# Designing a minibinder against a nucleotidyl transferase domain

A leucine stands out from one of the target's helices, flanked by a glutamine and a glutamate, with a hydrophobic patch and several charged side chains nearby. The target is a polymerase nucleotidyl transferase domain-containing protein from the PVC group, and the binder is an 87-residue helical miniprotein. Every structure and binding outcome here is computed, and none comes from measurement.

Target sequence: MLENLPAPLLPHADALRQCLEAFDRVMPVQAVYLFGSYARGDARPDSDVDLCIVSEGAERQLEAAARLRHVMWDIWPRPSFTLVPIAPGRLAEKKSCGDHFFKTVLEEGIRLASKN

Starting binder: MKEELKIKLQAAIDYLEKIESNGEPLSDKDIKLVIFLAKVVKENPEEVSKLGMYSLLPFVVDVMLDAYRKQNGSSGSVEEIVKEIEQ

Predicted complex (target, then binder):
Amino acid sequence: MLENLPAPLLPHADALRQCLEAFDRVMPVQAVYLFGSYARGDARPDSDVDLCIVSEGAERQLEAAARLRHVMWDIWPRPSFTLVPIAPGRLAEKKSCGDHFFKTVLEEGIRLASKN
Amino acid sequence: MKEELKIKLQAAIDYLEKIESNGEPLSDKDIKLVIFLAKVVKENPEEVSKLGMYSLLPFVVDVMLDAYRKQNGSSGSVEEIVKEIEQ
């Protein structure tokens, strides 16, 4: 279920929902966080939509990102997405060690979707 | 000019994605590439953002640094890794 979508992304809600459904068909999607300029409220028209995809299927994070990009390649129109998949256990490790990148993701982050 | 840099950075990212996807160990050349990209992010954040790589490039660097640390049984900082490689 898609929640908390900022106003600039409302015109793309259906495309985003379709993408998230497509992602879930190729790997389990436990949560999705919006971060970056759209989460901060300073996005420009050419800004990527930055999405952190929490998934048990994202052990190889770069491979997982490529798989997710492939399943949404024909879902149009939409803005460009940057996908940052991460397994829940690894995200917990990043939280516990105070990782700068994922600390920023979680501090800025808007939870758009979750299971349960 | 800006397009040329973006193409080169994207090619480096694509290469590292293949290394990770194939489960290949990082060679000395590979980790030098990762360190170069880490320096690009640290020293040129506005330029990286203008290329649309504000989130992508740091993400790739983070993934590959973690892979290197696991491969070597290390928790070393970027600076410590640089010293090991440069010897």

That leucine is the target's Leu62, which the binder meets with helices 1 and 4. All changes are in the binder, and each variant is built on and compared with the running best, initially the starting design.

## P25I + K39N + E46D + D62H

What does histidine at binder position 62 do, alongside three changes away from the interface?

Result: Predicted affinity is about unchanged, and the starting design stays. On helix 4, the binder's Asp62 forms a salt bridge with target Lys94 but lies near the like charge of target Asp99. Histidine hydrogen-bonds to Lys94 and packs against it and the target's Phe101 and Phe102. Relieved repulsion and new packing may simply offset the lost salt bridge.

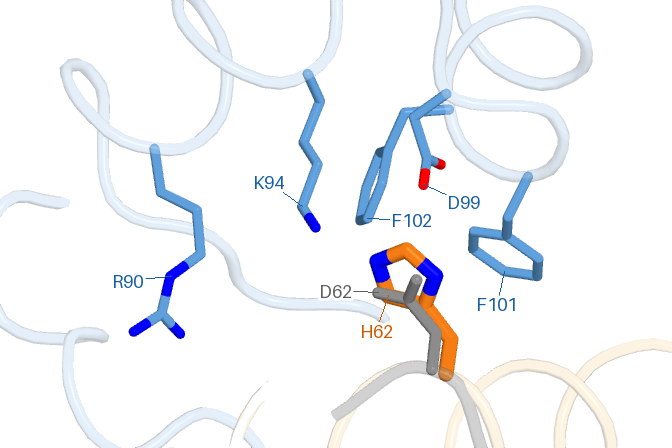
D62H near target Lys94, Asp99, Phe101 and Phe102, with the old side chain gray, the new one orange and target residues blue. In every panel, a dashed line is a polar contact in that particular model; the text follows the consensus of the predictions, so the two can differ.

## M53L + S55T + D62N

How do three conservative changes on helix 4 fare?

Result: Predicted affinity rises sharply, and this variant becomes the running best. The binder's Thr55 keeps serine's hydrogen bond to target Asp50 and its contact with Phe35, while extending the packing to Asp50, Thr82 and Phe101. The binder's Asn62 hydrogen-bonds to both target Lys94 and Asp99 and touches Phe102. An amide can donate and accept hydrogen bonds, which plausibly suits a spot between opposite charges. Binder position 53 makes no lasting contact, and no single change can be credited.

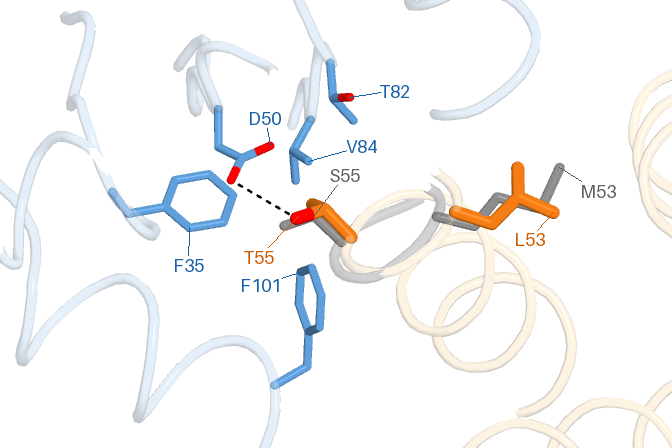
S55T and M53L with target Phe35, Asp50, Thr82, Val84 and Phe101.

## I13M + I31M + P58Q + K70E

What follows from replacing a proline and reversing a charge on helix 4, with methionines added to helices 1 and 2?

Result: The calculation favors this variant, and all four changes carry forward. The binder's Lys70 has no stable partner, whereas Glu70 forms a salt bridge with target Arg90. Its Gln58 rests on target Phe101 as proline did, and may make a more regular helix. Either could contribute, as could the methionines, although they stay clear of the target.

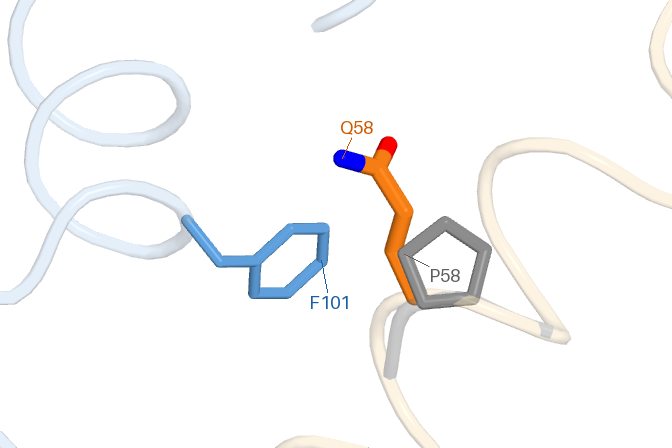
P58Q beside target Phe101.

## L16I + E20K + S21A + D66N

What happens when three neighbors on helix 1 change and helix 4 gives up an acid?

Result: Computed binding drops steeply, and the variant is set aside. No reliable complex emerges, so only the old contacts offer clues. The binder's Glu20 hydrogen-bonds to the backbone of target Gln61, Leu62 and Glu63, probably accepting from amide groups as a lysine side chain cannot. The binder's Asp66 also pairs with target Lys94, a salt bridge unavailable to asparagine. Changes to Leu16 and Ser21, both at the binder's contact face, may add to the loss.

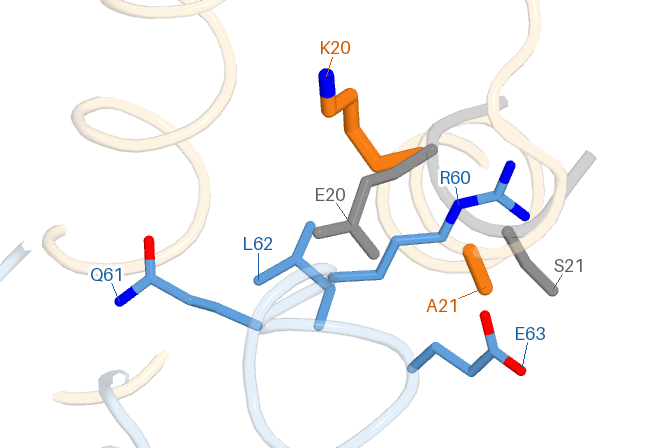
E20K and S21A, laid onto the earlier design's pose, with target Arg60, Gln61, Leu62 and Glu63.

## T55Y + F59Y + N62L

How does helix 4 respond to two tyrosines and a leucine?

Result: These changes are expected to reduce affinity and are not kept. The binder's Tyr55 reaches target Arg40 but gives up the hydrogen bond to Asp50 and the packing on Thr82. Its Leu62 lies against target Lys94 and Asp99 without hydrogen-bonding to either. Its Tyr59 retains phenylalanine's packing and adds hydrogen bonds to the backbone of target Gln61 and Pro85. The lost polar pairings may outweigh these gains.

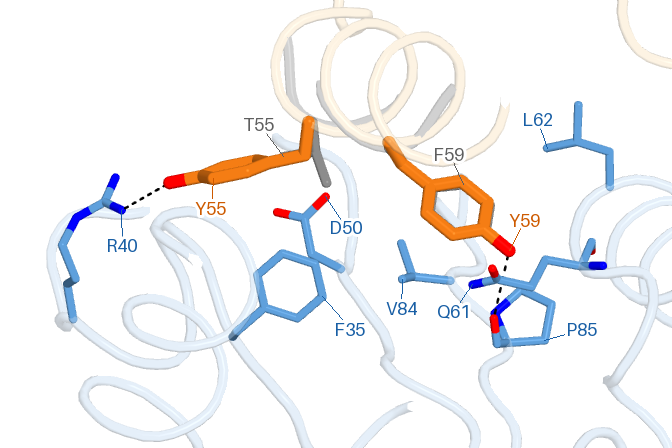
F59Y and T55Y with target Phe35, Arg40, Asp50, Gln61, Leu62, Val84 and Pro85.

## E17D + V63A + M64Q

What is the effect of two shorter side chains and a more polar one around target Leu62?

Result: The calculation strongly disfavors the variant, so the running best stands. From helix 1, the binder's Glu17 packs on target Leu62 and forms a salt bridge with target Arg69. Aspartate loses the bridge and only grazes the leucine, suggesting that reach matters as well as charge. On helix 4, the binder's Ala63 and Gln64 both touch that leucine, but probably give it poorer hydrophobic cover.

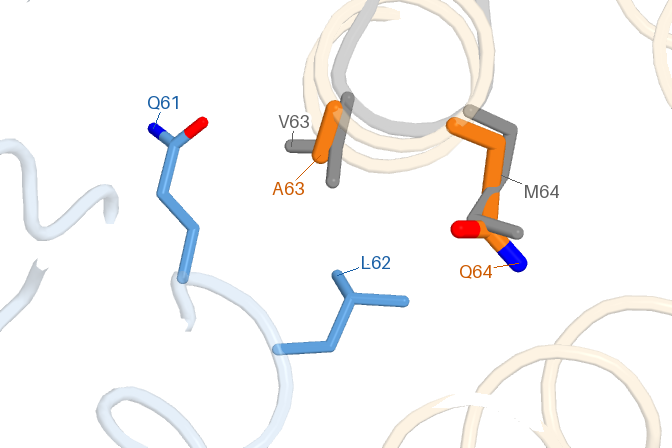
V63A and M64Q beside target Gln61 and Leu62.

## E20D + T55I + F59Y

How does the binder's Tyr59 fare with a shorter acid at 20 and isoleucine at 55?

Result: Predicted affinity falls, and nothing carries forward. The binder's Asp20 keeps the hydrogen bond to the backbone of target Leu62 but loses those to Gln61 and Glu63. Its Ile55 packs where threonine did, yet has no hydroxyl for target Asp50. Tyr59 again bonds to the target's backbone, but its own effect cannot be separated from these losses.

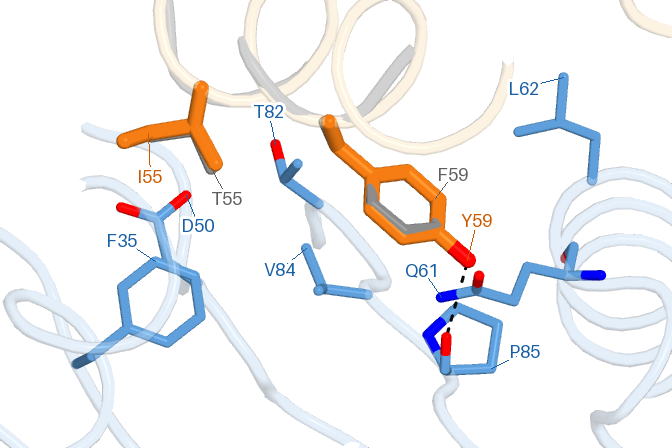
F59Y and T55I with target Phe35, Asp50, Gln61, Leu62, Thr82, Val84 and Pro85.

## E17I + Q58Y + F59V + M64F

What comes of rearranging the aromatic residues on helix 4 while making position 17 hydrophobic?

Result: A large reduction in affinity is expected, and the variant is dropped. The calculation finds no dependable binding arrangement. The binder's Phe59 normally spans target Gln61, Leu62, Val84, Pro85 and Phe101, a pocket that valine is probably too small to fill. Its Ile17 cannot form a salt bridge with target Arg69, and the new rings at 58 and 64 might crowd the interface.

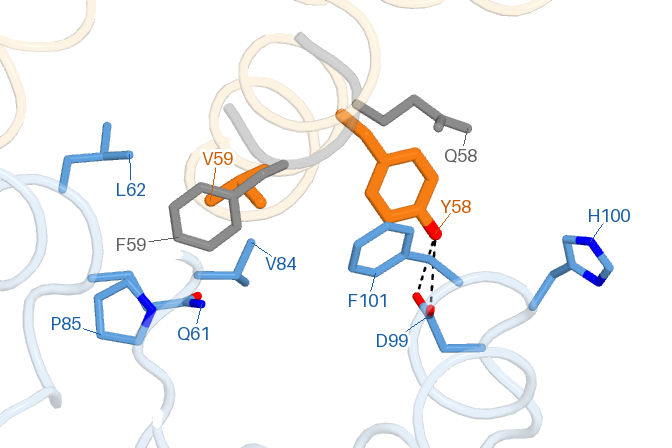
F59V and Q58Y with target Gln61, Leu62, Val84, Pro85 and Phe101.

## M1S + I35A

What do smaller residues at the binder's N-terminus and in helix 2 do?

Result: Computed binding goes up, making this the running best. Neither position holds a contact with the target before or after, so the contacts do not explain the gain. An effect on the binder's own fold is possible.

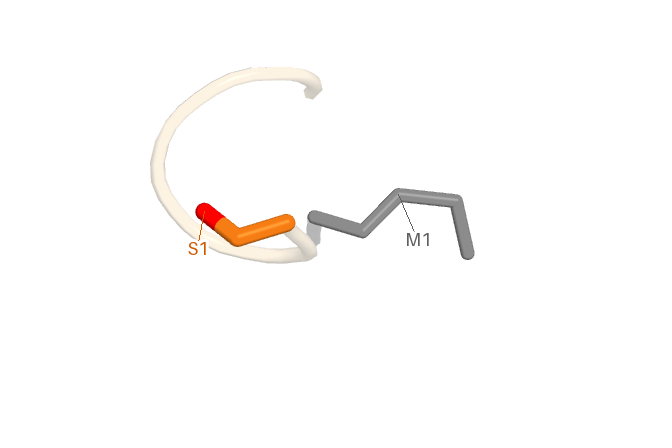
M1S, with no target residue near enough to draw.

## K6R + V60T

What happens when a helix 4 valine becomes threonine and a helix 1 lysine becomes arginine?

Result: Predicted affinity holds about level, and the running best stays. The binder's Val60 packs on target Leu62, while the similarly shaped but more polar threonine only brushes it. The binder's Thr55 also loses contact with target Phe101. Both contacts appear dispensable here, and binder position 6 is off the interface.

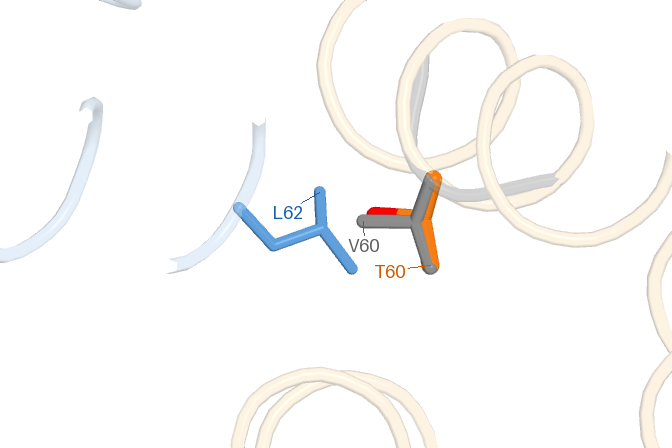
V60T beside target Leu62.

## L16I + E17L + E20Q + N62Y

How does the binder fare with both helix 1 glutamates neutralized, isoleucine at 16 and a ring at 62?

Result: Predicted affinity falls a long way, and the changes are discarded. The binder's Leu17 packs on target Leu62 and Ala66 but forfeits the salt bridge to Arg69. Its Gln20 loses the hydrogen bond to the backbone of target Gln61, while Ile16 remains marginal. Its Tyr62 packs against target Lys94 and Asp99 without asparagine's hydrogen bonds. New packing seems a poor trade for these polar partners.

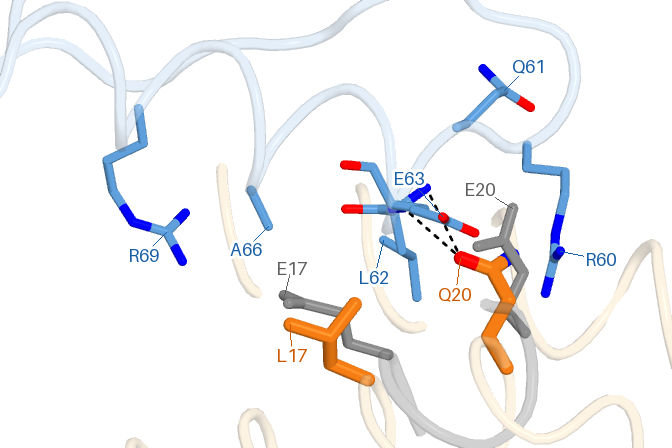
E20Q and E17L with target Arg60, Gln61, Leu62, Glu63, Ala66 and Arg69.

## S21Y + Q58I + V63S

What follows from a larger residue on helix 1, with isoleucine and serine on helix 4?

Result: This combination is heavily disfavored by the calculation and is not adopted. The binder's Tyr21 reaches target Ala66 but loses the hydrogen bond that serine's backbone makes to Arg60. Its Ser63 hydrogen-bonds to target Gln61, yet offers Leu62 less nonpolar surface than valine. Ile58 still touches target Phe101, while the binder's Phe59 loses that ring, hinting at a shifted fit.

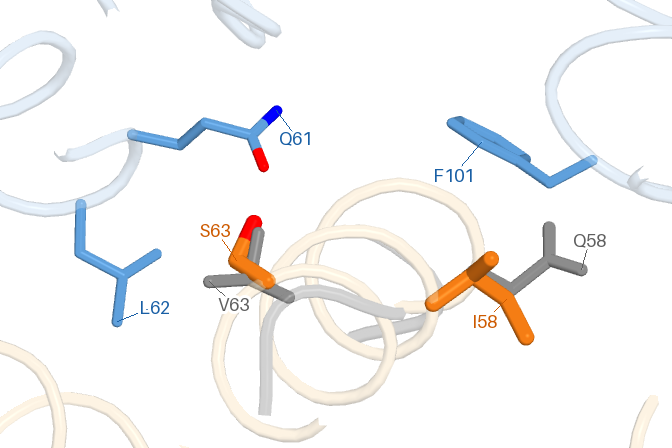
V63S and Q58I with target Gln61, Leu62 and Phe101.

## V63I + D66Q

What do two slightly longer side chains on helix 4 do?

Result: Computed binding goes down substantially, leaving the running best in place. The binder's Gln66 packs on target Arg90 but replaces the salt bridge to Lys94 with a hydrogen bond, probably a weaker link on this basic surface. Its Ile63 meets target Gln61 and Leu62 just as valine does, although the added bulk could also cost something.

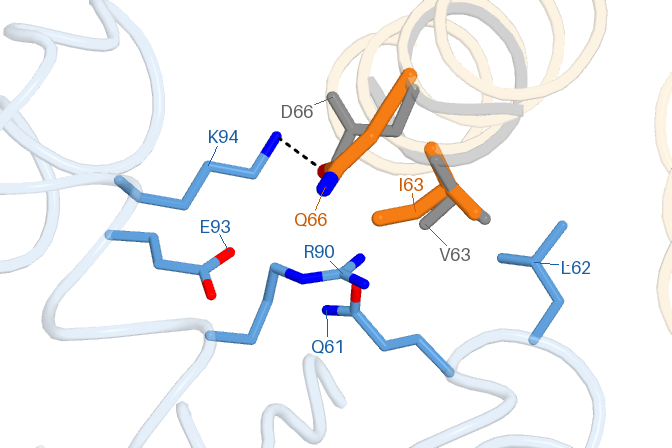
D66Q and V63I with target Gln61, Leu62, Arg90, Glu93 and Lys94.

## L56Q + E86L

What if helix 4 trades a leucine for glutamine while helix 5 gains a leucine?

Result: The calculation shows no real preference, and neither change is kept. Binder position 56 only skims target Thr82 with either side chain, and position 86 has no regular partner, which fits the flat outcome.

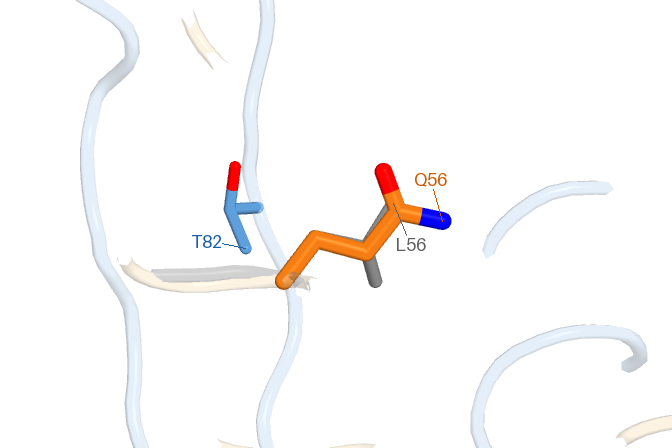
L56Q near target Thr82.

## S75T + E86L

How does the same helix 5 change fare with threonine in a binder loop?

Result: Affinity is expected to stay much the same, as does the running best. Neither position settles against the target, before or after.

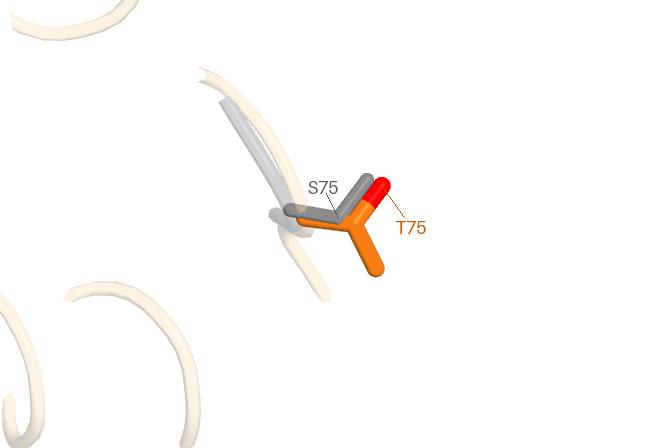
S75T, with no target residue close enough to show.

## E17M + T55A

What happens with nonpolar residues at binder positions 17 and 55?

Result: Predicted affinity falls, and the variant is not retained. The binder's Met17 still packs on target Leu62 but loses the salt bridge to Arg69. Its Ala55 touches target Phe35 and Thr82 but no longer engages Asp50 or Phe101. Both changes remove a polar pairing, so either may be responsible.

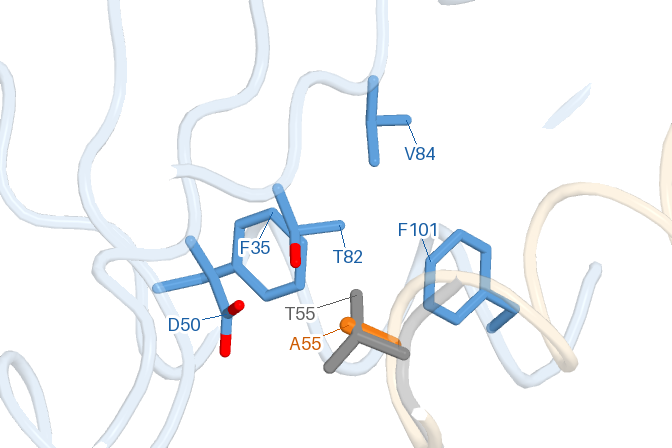
T55A with target Phe35, Asp50, Thr82, Val84 and Phe101.

## The resulting design

The overall best carries M1S + I13M + I31M + I35A + M53L + S55T + P58Q + D62N + K70E. The calculation strongly favors it over the start and models its interface with confidence.

Final binder: SKEELKIKLQAAMDYLEKIESNGEPLSDKDMKLVAFLAKVVKENPEEVSKLGLYTLLQFVVNVMLDAYREQNGSSGSVEEIVKEIEQ

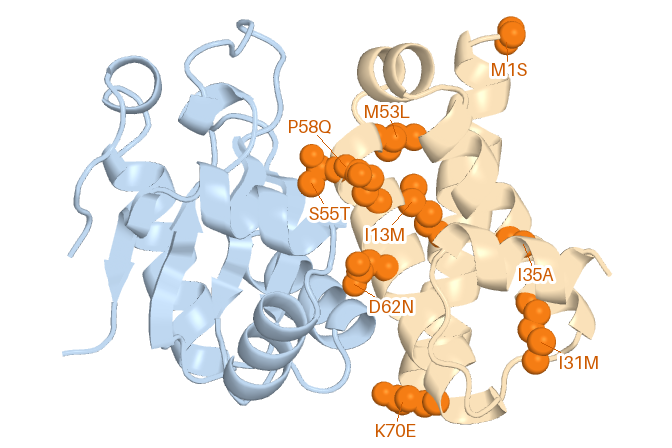
The whole final complex, with the target pale blue, the binder pale orange and side chains that differ from the start as orange spheres.

## What this target wants

Because the changes come in groups, preferences at single positions are inferences. The predictions favor a hydrophobic center, with the binder's Phe59 in the pocket by target Val84, Pro85 and Phe101, and its Val63 against target Gln61 and Leu62.

Around that center, they favor well-matched polar groups. On binder helix 1, full-length glutamates at 17 and 20 reach target Arg69 and the backbone around Leu62, with a small serine at 21. On helix 4, Thr55 offers target Asp50 a hydroxyl, Asn62 links target Lys94 and Asp99, and the acids Asp66 and Glu70 meet target Lys94 and Arg90.

The calculation disfavors combinations that shorten or neutralize the binder's acids at 17, 20 or 66, shrink Phe59, resize Val63, or swap the hydrogen bonds of Thr55 and Asn62 for packing. Binder positions 56 and 60 appear more tolerant of polar replacements.